# Substitutions in a minibinder against a DUF371 protein

The target is a DUF371 domain-containing protein from a Thermoproteota archaeon.

Target sequence: MLLFPLVHLAFYVRVRDNFVGLIKEIIRAKGHPNITGRHETTIEVTRDPEISPRADCIIGVMADKAVKHISPELKEHLLAGGKIEVMISVEDSVFSFEARGSPKLKLLSDKEIVFRKSTYVDERTIAIEATAAAKDVPRPMIEMLKKGKNLLIEIRAL

Starting minibinder: MIDLSDLSPEERRIALEEMADRVQAELERDYYTPSARSGGASPEATRRADALERIRDRLREALQ

Structure prediction before any mutation:
Amino acid sequence: MLLFPLVHLAFYVRVRDNFVGLIKEIIRAKGHPNITGRHETTIEVTRDPEISPRADCIIGVMADKAVKHISPELKEHLLAGGKIEVMISVEDSVFSFEARGSPKLKLLSDKEIVFRKSTYVDERTIAIEATAAAKDVPRPMIEMLKKGKNLLIEIRAL
Amino acid sequence: MIDLSDLSPEERRIALEEMADRVQAELERDYYTPSARSGGASPEATRRADALERIRDRLREALQ
Repeated sequence: MLLFPLVHLAFYVRVRDNFVGLIKEIIRAKGHPNITGRHETTIEVTRDPEISPRADCIIGVMADKAVKHISPELKEHLLAGGKIEVMISVEDSVFSFEARGSPKLKLLSDKEIVFRKSTYVDERTIAIEATAAAKDVPRPMIEMLKKGKNLLIEIRAL
Repeated sequence: MIDLSDLSPEERRIALEEMADRVQAELERDYYTPSARSGGASPEATRRADALERIRDRLREALQ
């Protein structure tokens, strides 16, 4: 008895796509004059409205979420070691990179989100083994952030 | 002083990166945002941040 092969394929594709494509997080933040985007191993956003001129890893302030606030579905994916794609947008400029979760993530900070190229984990770390750091953010995007333009971060489970 | 000579090159790289990341995390947590600093930038807080940045930079130099 041969069932409709197209129906089986469509069911398989639909189940797989629904599982992977439903996990997404959006974080909104603002630029700040002290943003330099020069840190060699991390990218960070903070819920705080102000940052020190020393803060070379922070690319956004007044973020609407910290790592504690991401969805339970994304937290579960990250704690299972799942990969993510991160897309950063400022006006028409887009920059993206990949990273991954870890069972060691704590996801407890209510103040910040940190992406790290290394495997170091603290309470603010959302992902490790990132393929980019603050220094890799395009300079035109950094210049817009220094003028206070809005920043959108989209995290998609892979 | 910490002796790392018995680590493989990969293990040494990971250890030094983690030490530098711990120092950077303290700077970010305690010195880089207003919620981390009490009463603004005191001379004492400035000296601590300078010292921690110097330690971080020396750890990063050791990775080169």

All structures and outcomes here come from computation, and none has been measured experimentally.

## Step 1: Q24→E + R60→Y

The starting design has no reliable pose, so neither Q24 in its first helix nor R60 in its second has assignable contacts. The substitutions leave the prediction about level. E24 packs against and hydrogen-bonds to target H39, and Y60 hydrogen-bonds to target T41, but without a clear gain the start remains the working design.

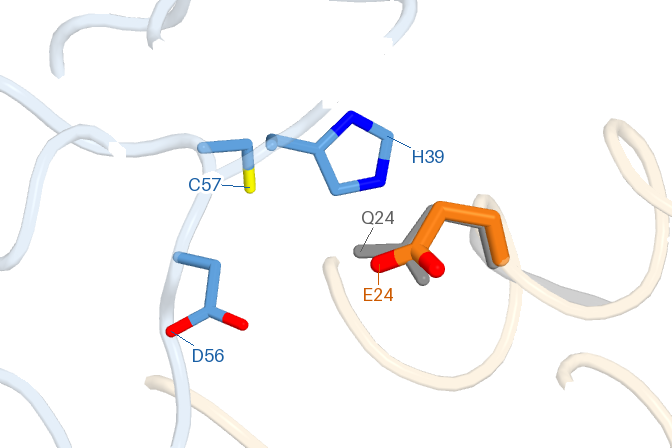
Q24→E near target H39, D56 and C57, with the old side chain gray, the new one orange and target residues blue. Here and below, any dashes link polar atoms that lie close in one sampled model; the text goes by what most predictions agree on, which may be fewer bonds.

## Step 2: E28→K + T33→R + R60→Q

Binder E28 in helix 1, T33 in the loop and R60 have no defined partners. Their replacement is disfavored by the calculation. The binder gains positive charge, but no dependable pose links this to the loss.

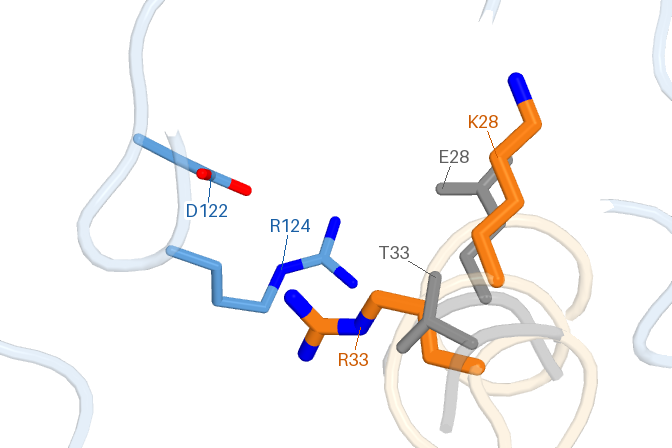
E28→K and T33→R near target D122 and R124, with the old binder laid onto the new pose.

## Step 3: D21→M + A25→D

These substitutions move a carboxylate one turn along binder helix 1, between positions whose contacts are unknown. The variant comes out behind in the prediction, and its placement is too uncertain to suggest why.

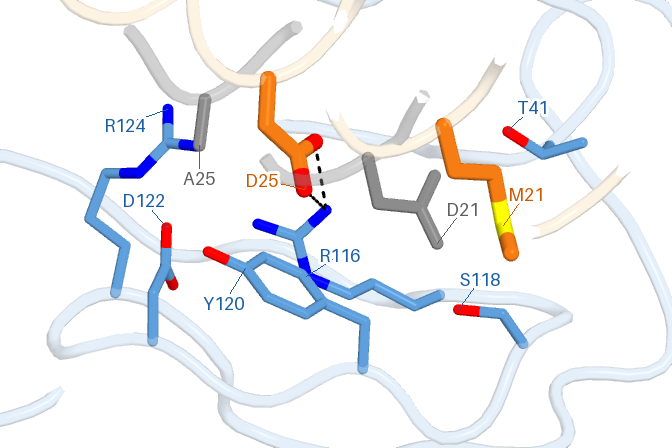
D21→M and A25→D near target S118, Y120, D122 and R124.

## Step 4: R22→Y + A25→W

Aromatic rings replace binder R22 and A25, neither of which has an established contact. This pair underperforms in silico. Large rings can bury much surface, but here they produce no settled binding mode.

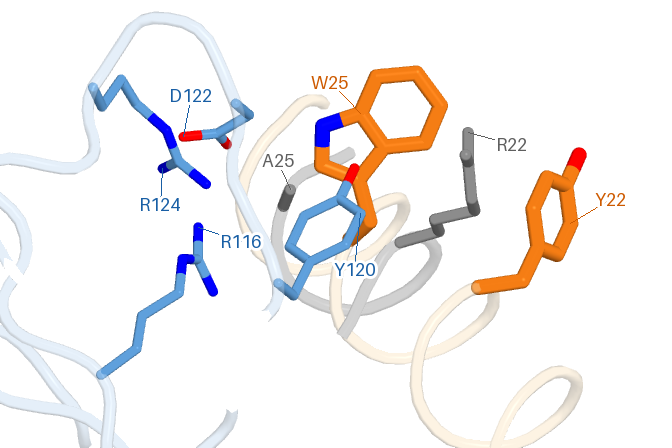
R22→Y and A25→W near target R116, Y120, D122 and R124.

## Step 5: E28→D + R60→I

Binder E28 is shortened and R60 becomes hydrophobic, again without known partners. The calculation finds little difference from the working design. The pose stays unresolved, and neither substitution is kept.

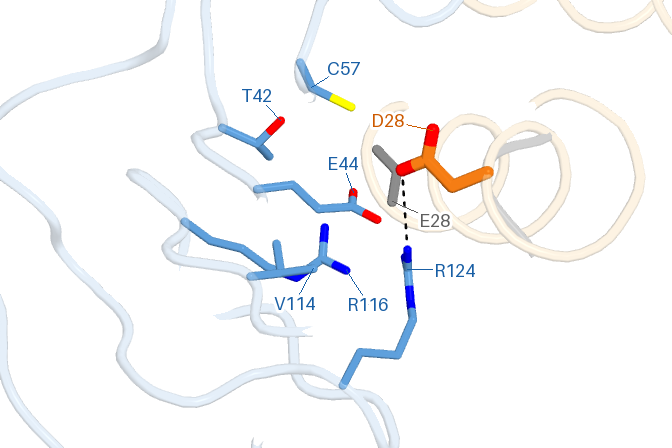
E28→D near target E44, V114, R116 and R124.

## Step 6: E18→Y + E28→F + P34→A

Two binder glutamates become aromatic and a loop proline becomes alanine, all at sites with undetermined contacts. By the model, the result is less likely to bind. No trustworthy structure emerges to explain it.

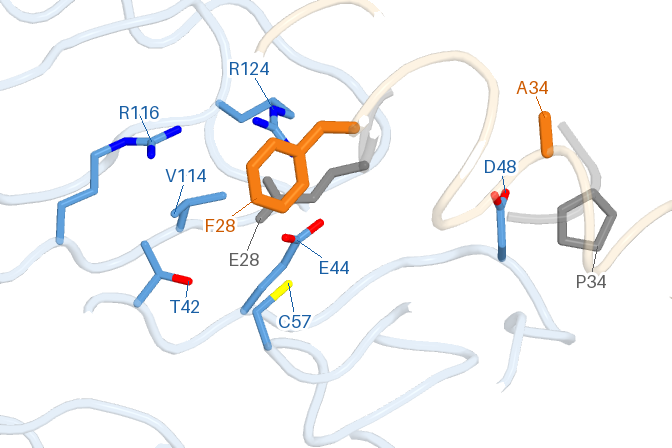
E28→F and P34→A near target D48, V114, R116 and R124.

## Step 7: E18→V + A49→S

Binder E18 in helix 1 and A49 in helix 2 have no assigned neighbors on the target. The variant is inferior by the score. Both new residues are weaker helix formers, a possible cost, although the uncertain pose leaves the cause open.

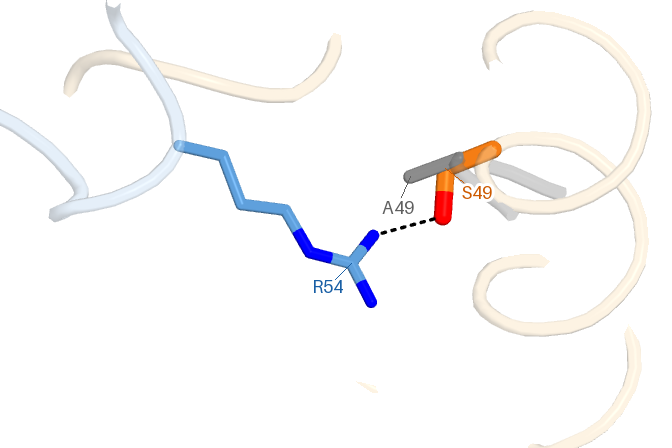
A49→S near target R54.

## Step 8: R22→E + T33→I + D57→N

This step alters both binder helices and the loop, at residues without defined contacts. The prediction is essentially unchanged. The binder still docks ambiguously, and the start remains the working design.

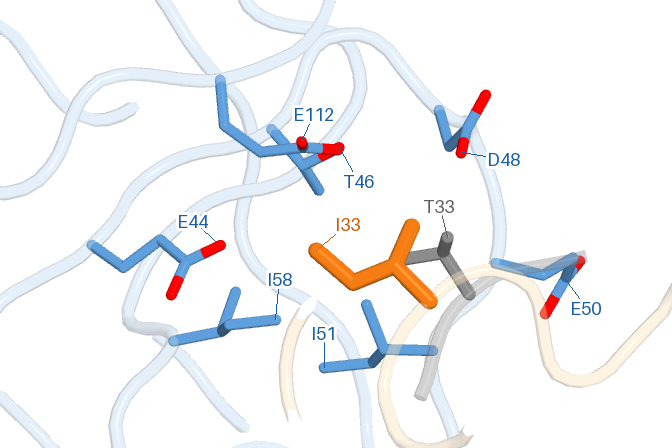
T33→I near target T46, D48, I51 and I58.

## Step 9: I14→A + R60→D

Binder I14 in helix 1 is trimmed and the charge of R60 is reversed; neither has known partners. The pair comes out ahead in the prediction and becomes the working design.

The binder now has a defined pose, yet neither A14 nor D60 touches the target consistently. The benefit may be indirect, through helix packing or overall charge, and cannot be assigned to either substitution.

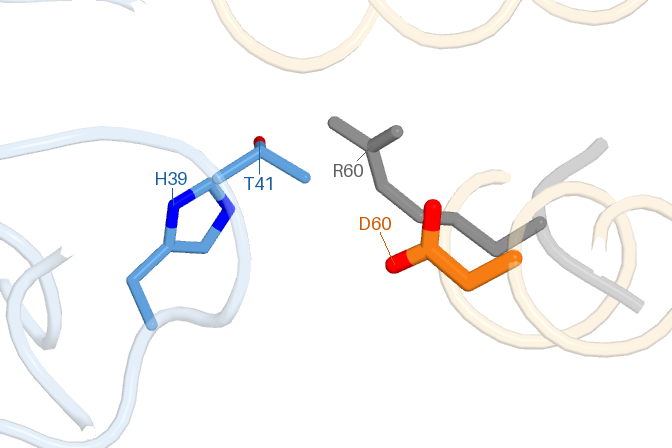
R60→D near target H39 and T41.

## Step 10: S35→D + E53→D

In the working design, loop residue S35 hydrogen-bonds to target D48, while E53 in helix 2 lies against target R54 and forms a salt bridge with it. The calculation strongly disfavors the two aspartates. The pose is no longer reliable: D35 may repel target D48, and the shorter D53 may reach target R54 poorly.

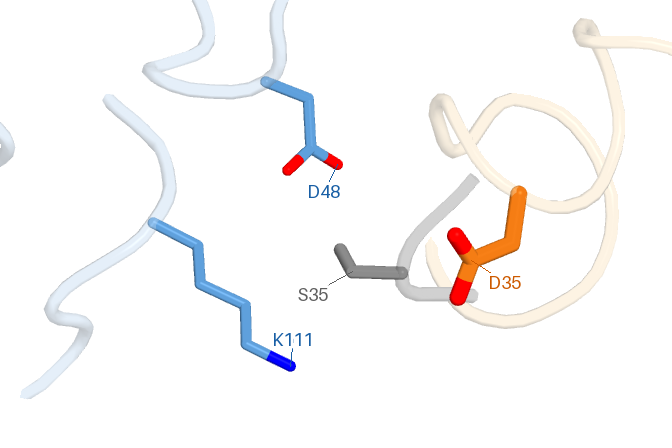
S35→D near target D48 and K111, with the variant laid onto the earlier design's pose.

## Step 11: A25→L + Y32→N + Q64→K

Binder A25 rests on target Y120 and makes a backbone hydrogen bond to target R124. Binder Y32 pairs its backbone with that of target S52 and nestles against R54, A55, C57 and I58. The binder's terminal Q64 has no lasting contact.

The variant falls far behind in the prediction and loses its defined placement. Removing the aromatic ring plausibly costs packing, and leucine may be too large for position 25, but the effects are not separated.

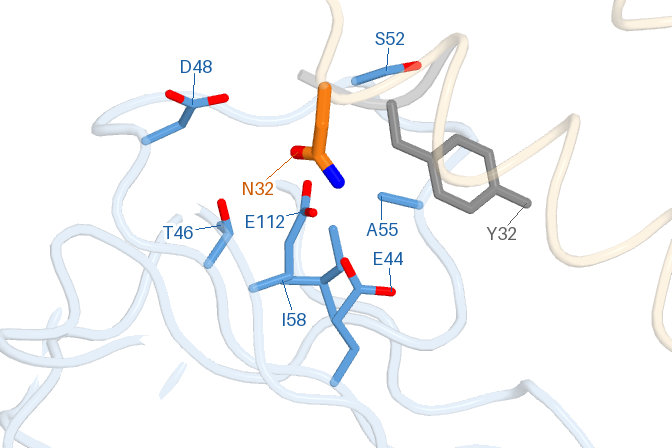
Y32→N near target S52, A55 and I58, with the variant laid onto the earlier design's pose.

## Step 12: D21→S + A25→S + D50→N

Binder D21 hydrogen-bonds to target S118 and, like A25, lies against target Y120. Binder D50, in helix 2, forms a salt bridge with target R54. The combination underperforms in silico.

Both serines preserve the earlier contacts, S25 adds hydrogen bonds to target D122 and R124, and binder E18 now meets target Y120. N50, however, holds target R54 by a hydrogen bond alone. The lost ion pair, or the cost of desolvating a hydroxyl, may outweigh the additions.

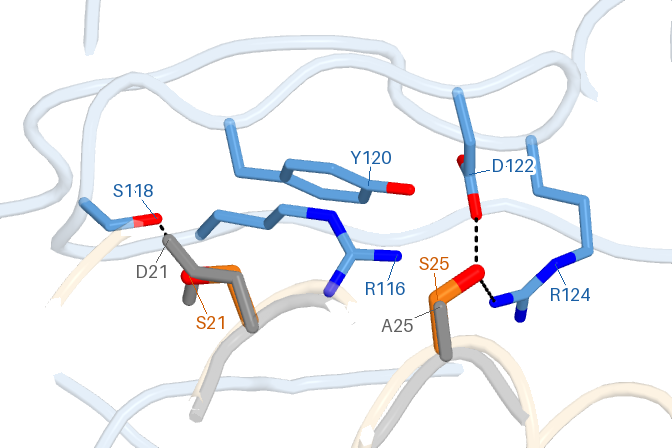
D21→S and A25→S near target S118, Y120, D122 and R124.

## Step 13: E17→T + Q64→R

Neither E17 in binder helix 1 nor Q64 at its C terminus engages the target steadily. The new pair is superior by the score and is carried forward.

R64 forms a salt bridge with target E40, whereas T17 only grazes target S118. The ion pair is the more evident explanation, though it is not tested alone.

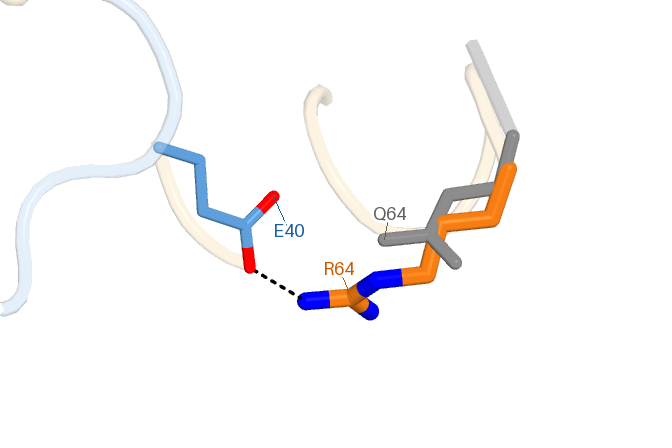
Q64→R near target E40.

## Step 14: G40→L + T46→Q + E53→R

Binder G40 in the loop has no persistent partner, T46 in helix 2 just brushes target R54, and binder E53 forms a salt bridge with that arginine. The variant outperforms the working design in silico and replaces it.

L40 settles against target I51 and S52, and Q46 against target R54. R53 still lies along target R54, now hydrogen-bonding to its backbone, and pairs with target D56. Elsewhere, binder E28, D50 and R56 gain packing against target V114, R54 and H39, respectively, while binder A49 loses its contact with R54. Added nonpolar burial and the new ion pair probably share the credit.

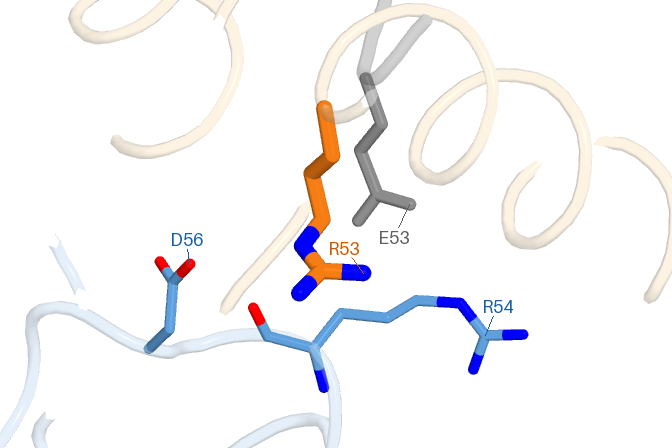
E53→R near target R54 and D56.

## Step 15: E28→W + Y31→L + Y32→L

Binder E28 forms salt bridges with target R116 and R124 and touches V114, though it also lies near the target's acidic E44 and D122. Binder Y31 skims target S52. Binder Y32 retains its earlier contacts and also hydrogen-bonds to the backbone of target R54.

By the model, this variant is far less likely to bind, and it has no credible pose. The hydrophobic replacements can supply neither the salt bridges nor the tyrosine hydroxyl, which may explain the loss.

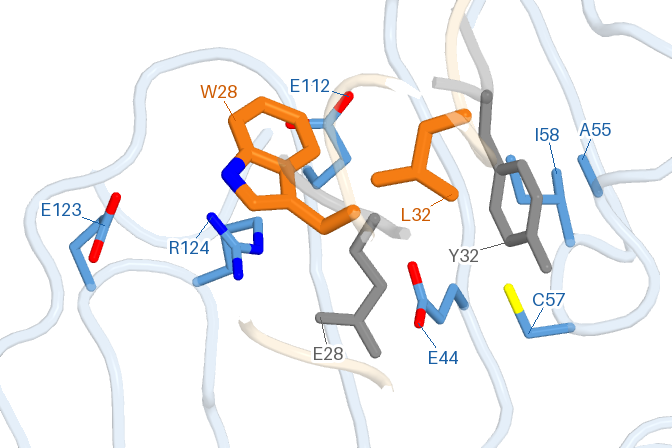
E28→W and Y32→L near target E44, A55, C57, I58 and R124.

## Step 16: T33→I + P34→I

In the binder loop, T33 touches target T46 and D48 and hydrogen-bonds to the latter, while P34 rests against target D48 and E50. The double isoleucine is markedly inferior by the score. Docking becomes uncertain, perhaps because the loop loses both a hydroxyl suited to aspartate and the rigidity of proline.

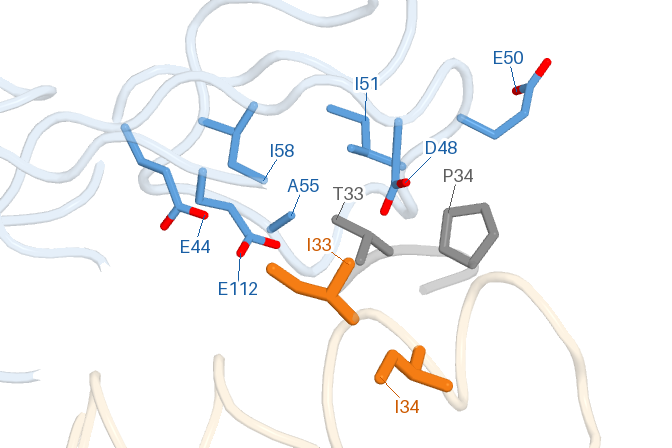
T33→I and P34→I near target D48, E50 and I51.

## Step 17: A14→I + Q46→V + R53→E

Binder A14 has no stable target contact, Q46 lies against target R54, and R53 engages target R54 and D56. The calculation heavily disfavors these substitutions, so the working design stands.

I14 makes no steady contact, V46 scarcely reaches target R54, and E53 pairs with R54 instead of target D56. Binder E28 and Y32 lose their packing against target V114 and I58, respectively, although binder R22 gains contact with target Y120 and binder R29 moves away from target R124. These scattered changes suggest a shifted fit, for which no single substitution can be blamed.

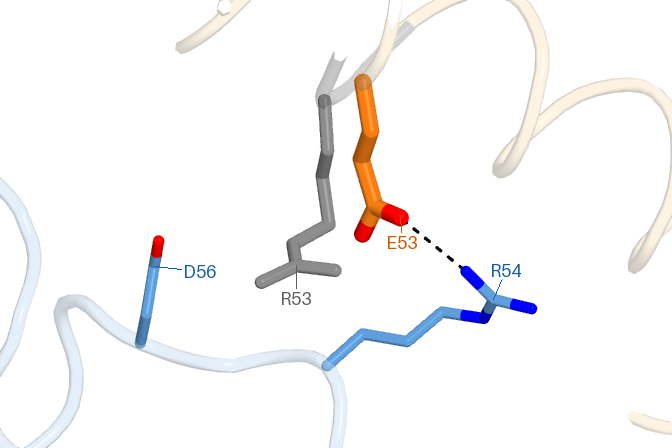
R53→E near target R54 and D56.

## The final design

The best design is that of step 14, combining I14→A + E17→T + G40→L + T46→Q + E53→R + R60→D + Q64→R. It comes out far ahead of the start in the prediction, with a confidently modelled interface.

Final sequence: MIDLSDLSPEERRAALTEMADRVQAELERDYYTPSARSGLASPEAQRRADALRRIRDRLDEALR

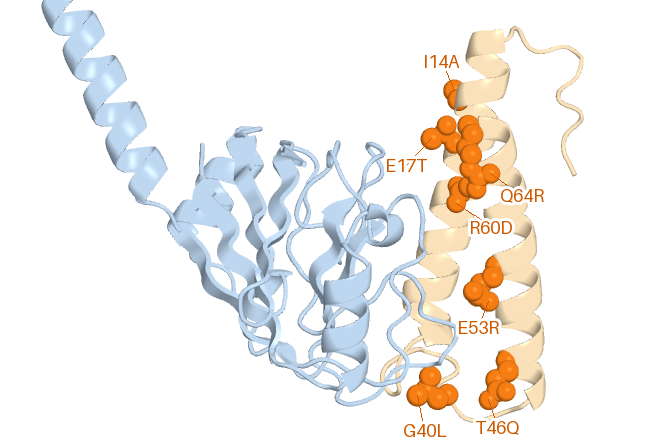
The final complex, with the target pale blue, the binder pale orange and side chains that differ from the start as orange spheres.

## What the target wants from a binder

In helix 1, the predictions favor D21 and a small A25 against target Y120, an acidic E28 bridging target R116 and R124, and an aromatic Y32 against target R54, A55, C57 and I58. In the loop, they favor hydroxyls at T33 and S35 for target D48, proline between them, and a nonpolar L40 against target I51.

In helix 2, the favored arrangement surrounds target R54 with the long polar Q46, the acidic D50 and the basic R53. Binder R53 and R56 pair with target D56, and the terminal R64 with target E40. Binder A14 and D60 accompany the first defined pose, although contacts do not explain their value.

The predictions argue against replacing the binder's polar anchors with hydrophobic bulk, removing the ring at position 32, placing an acid beside target D48, or trading a salt bridge for extra hydrogen bonds. Because every step combines substitutions, each of these preferences is an inference.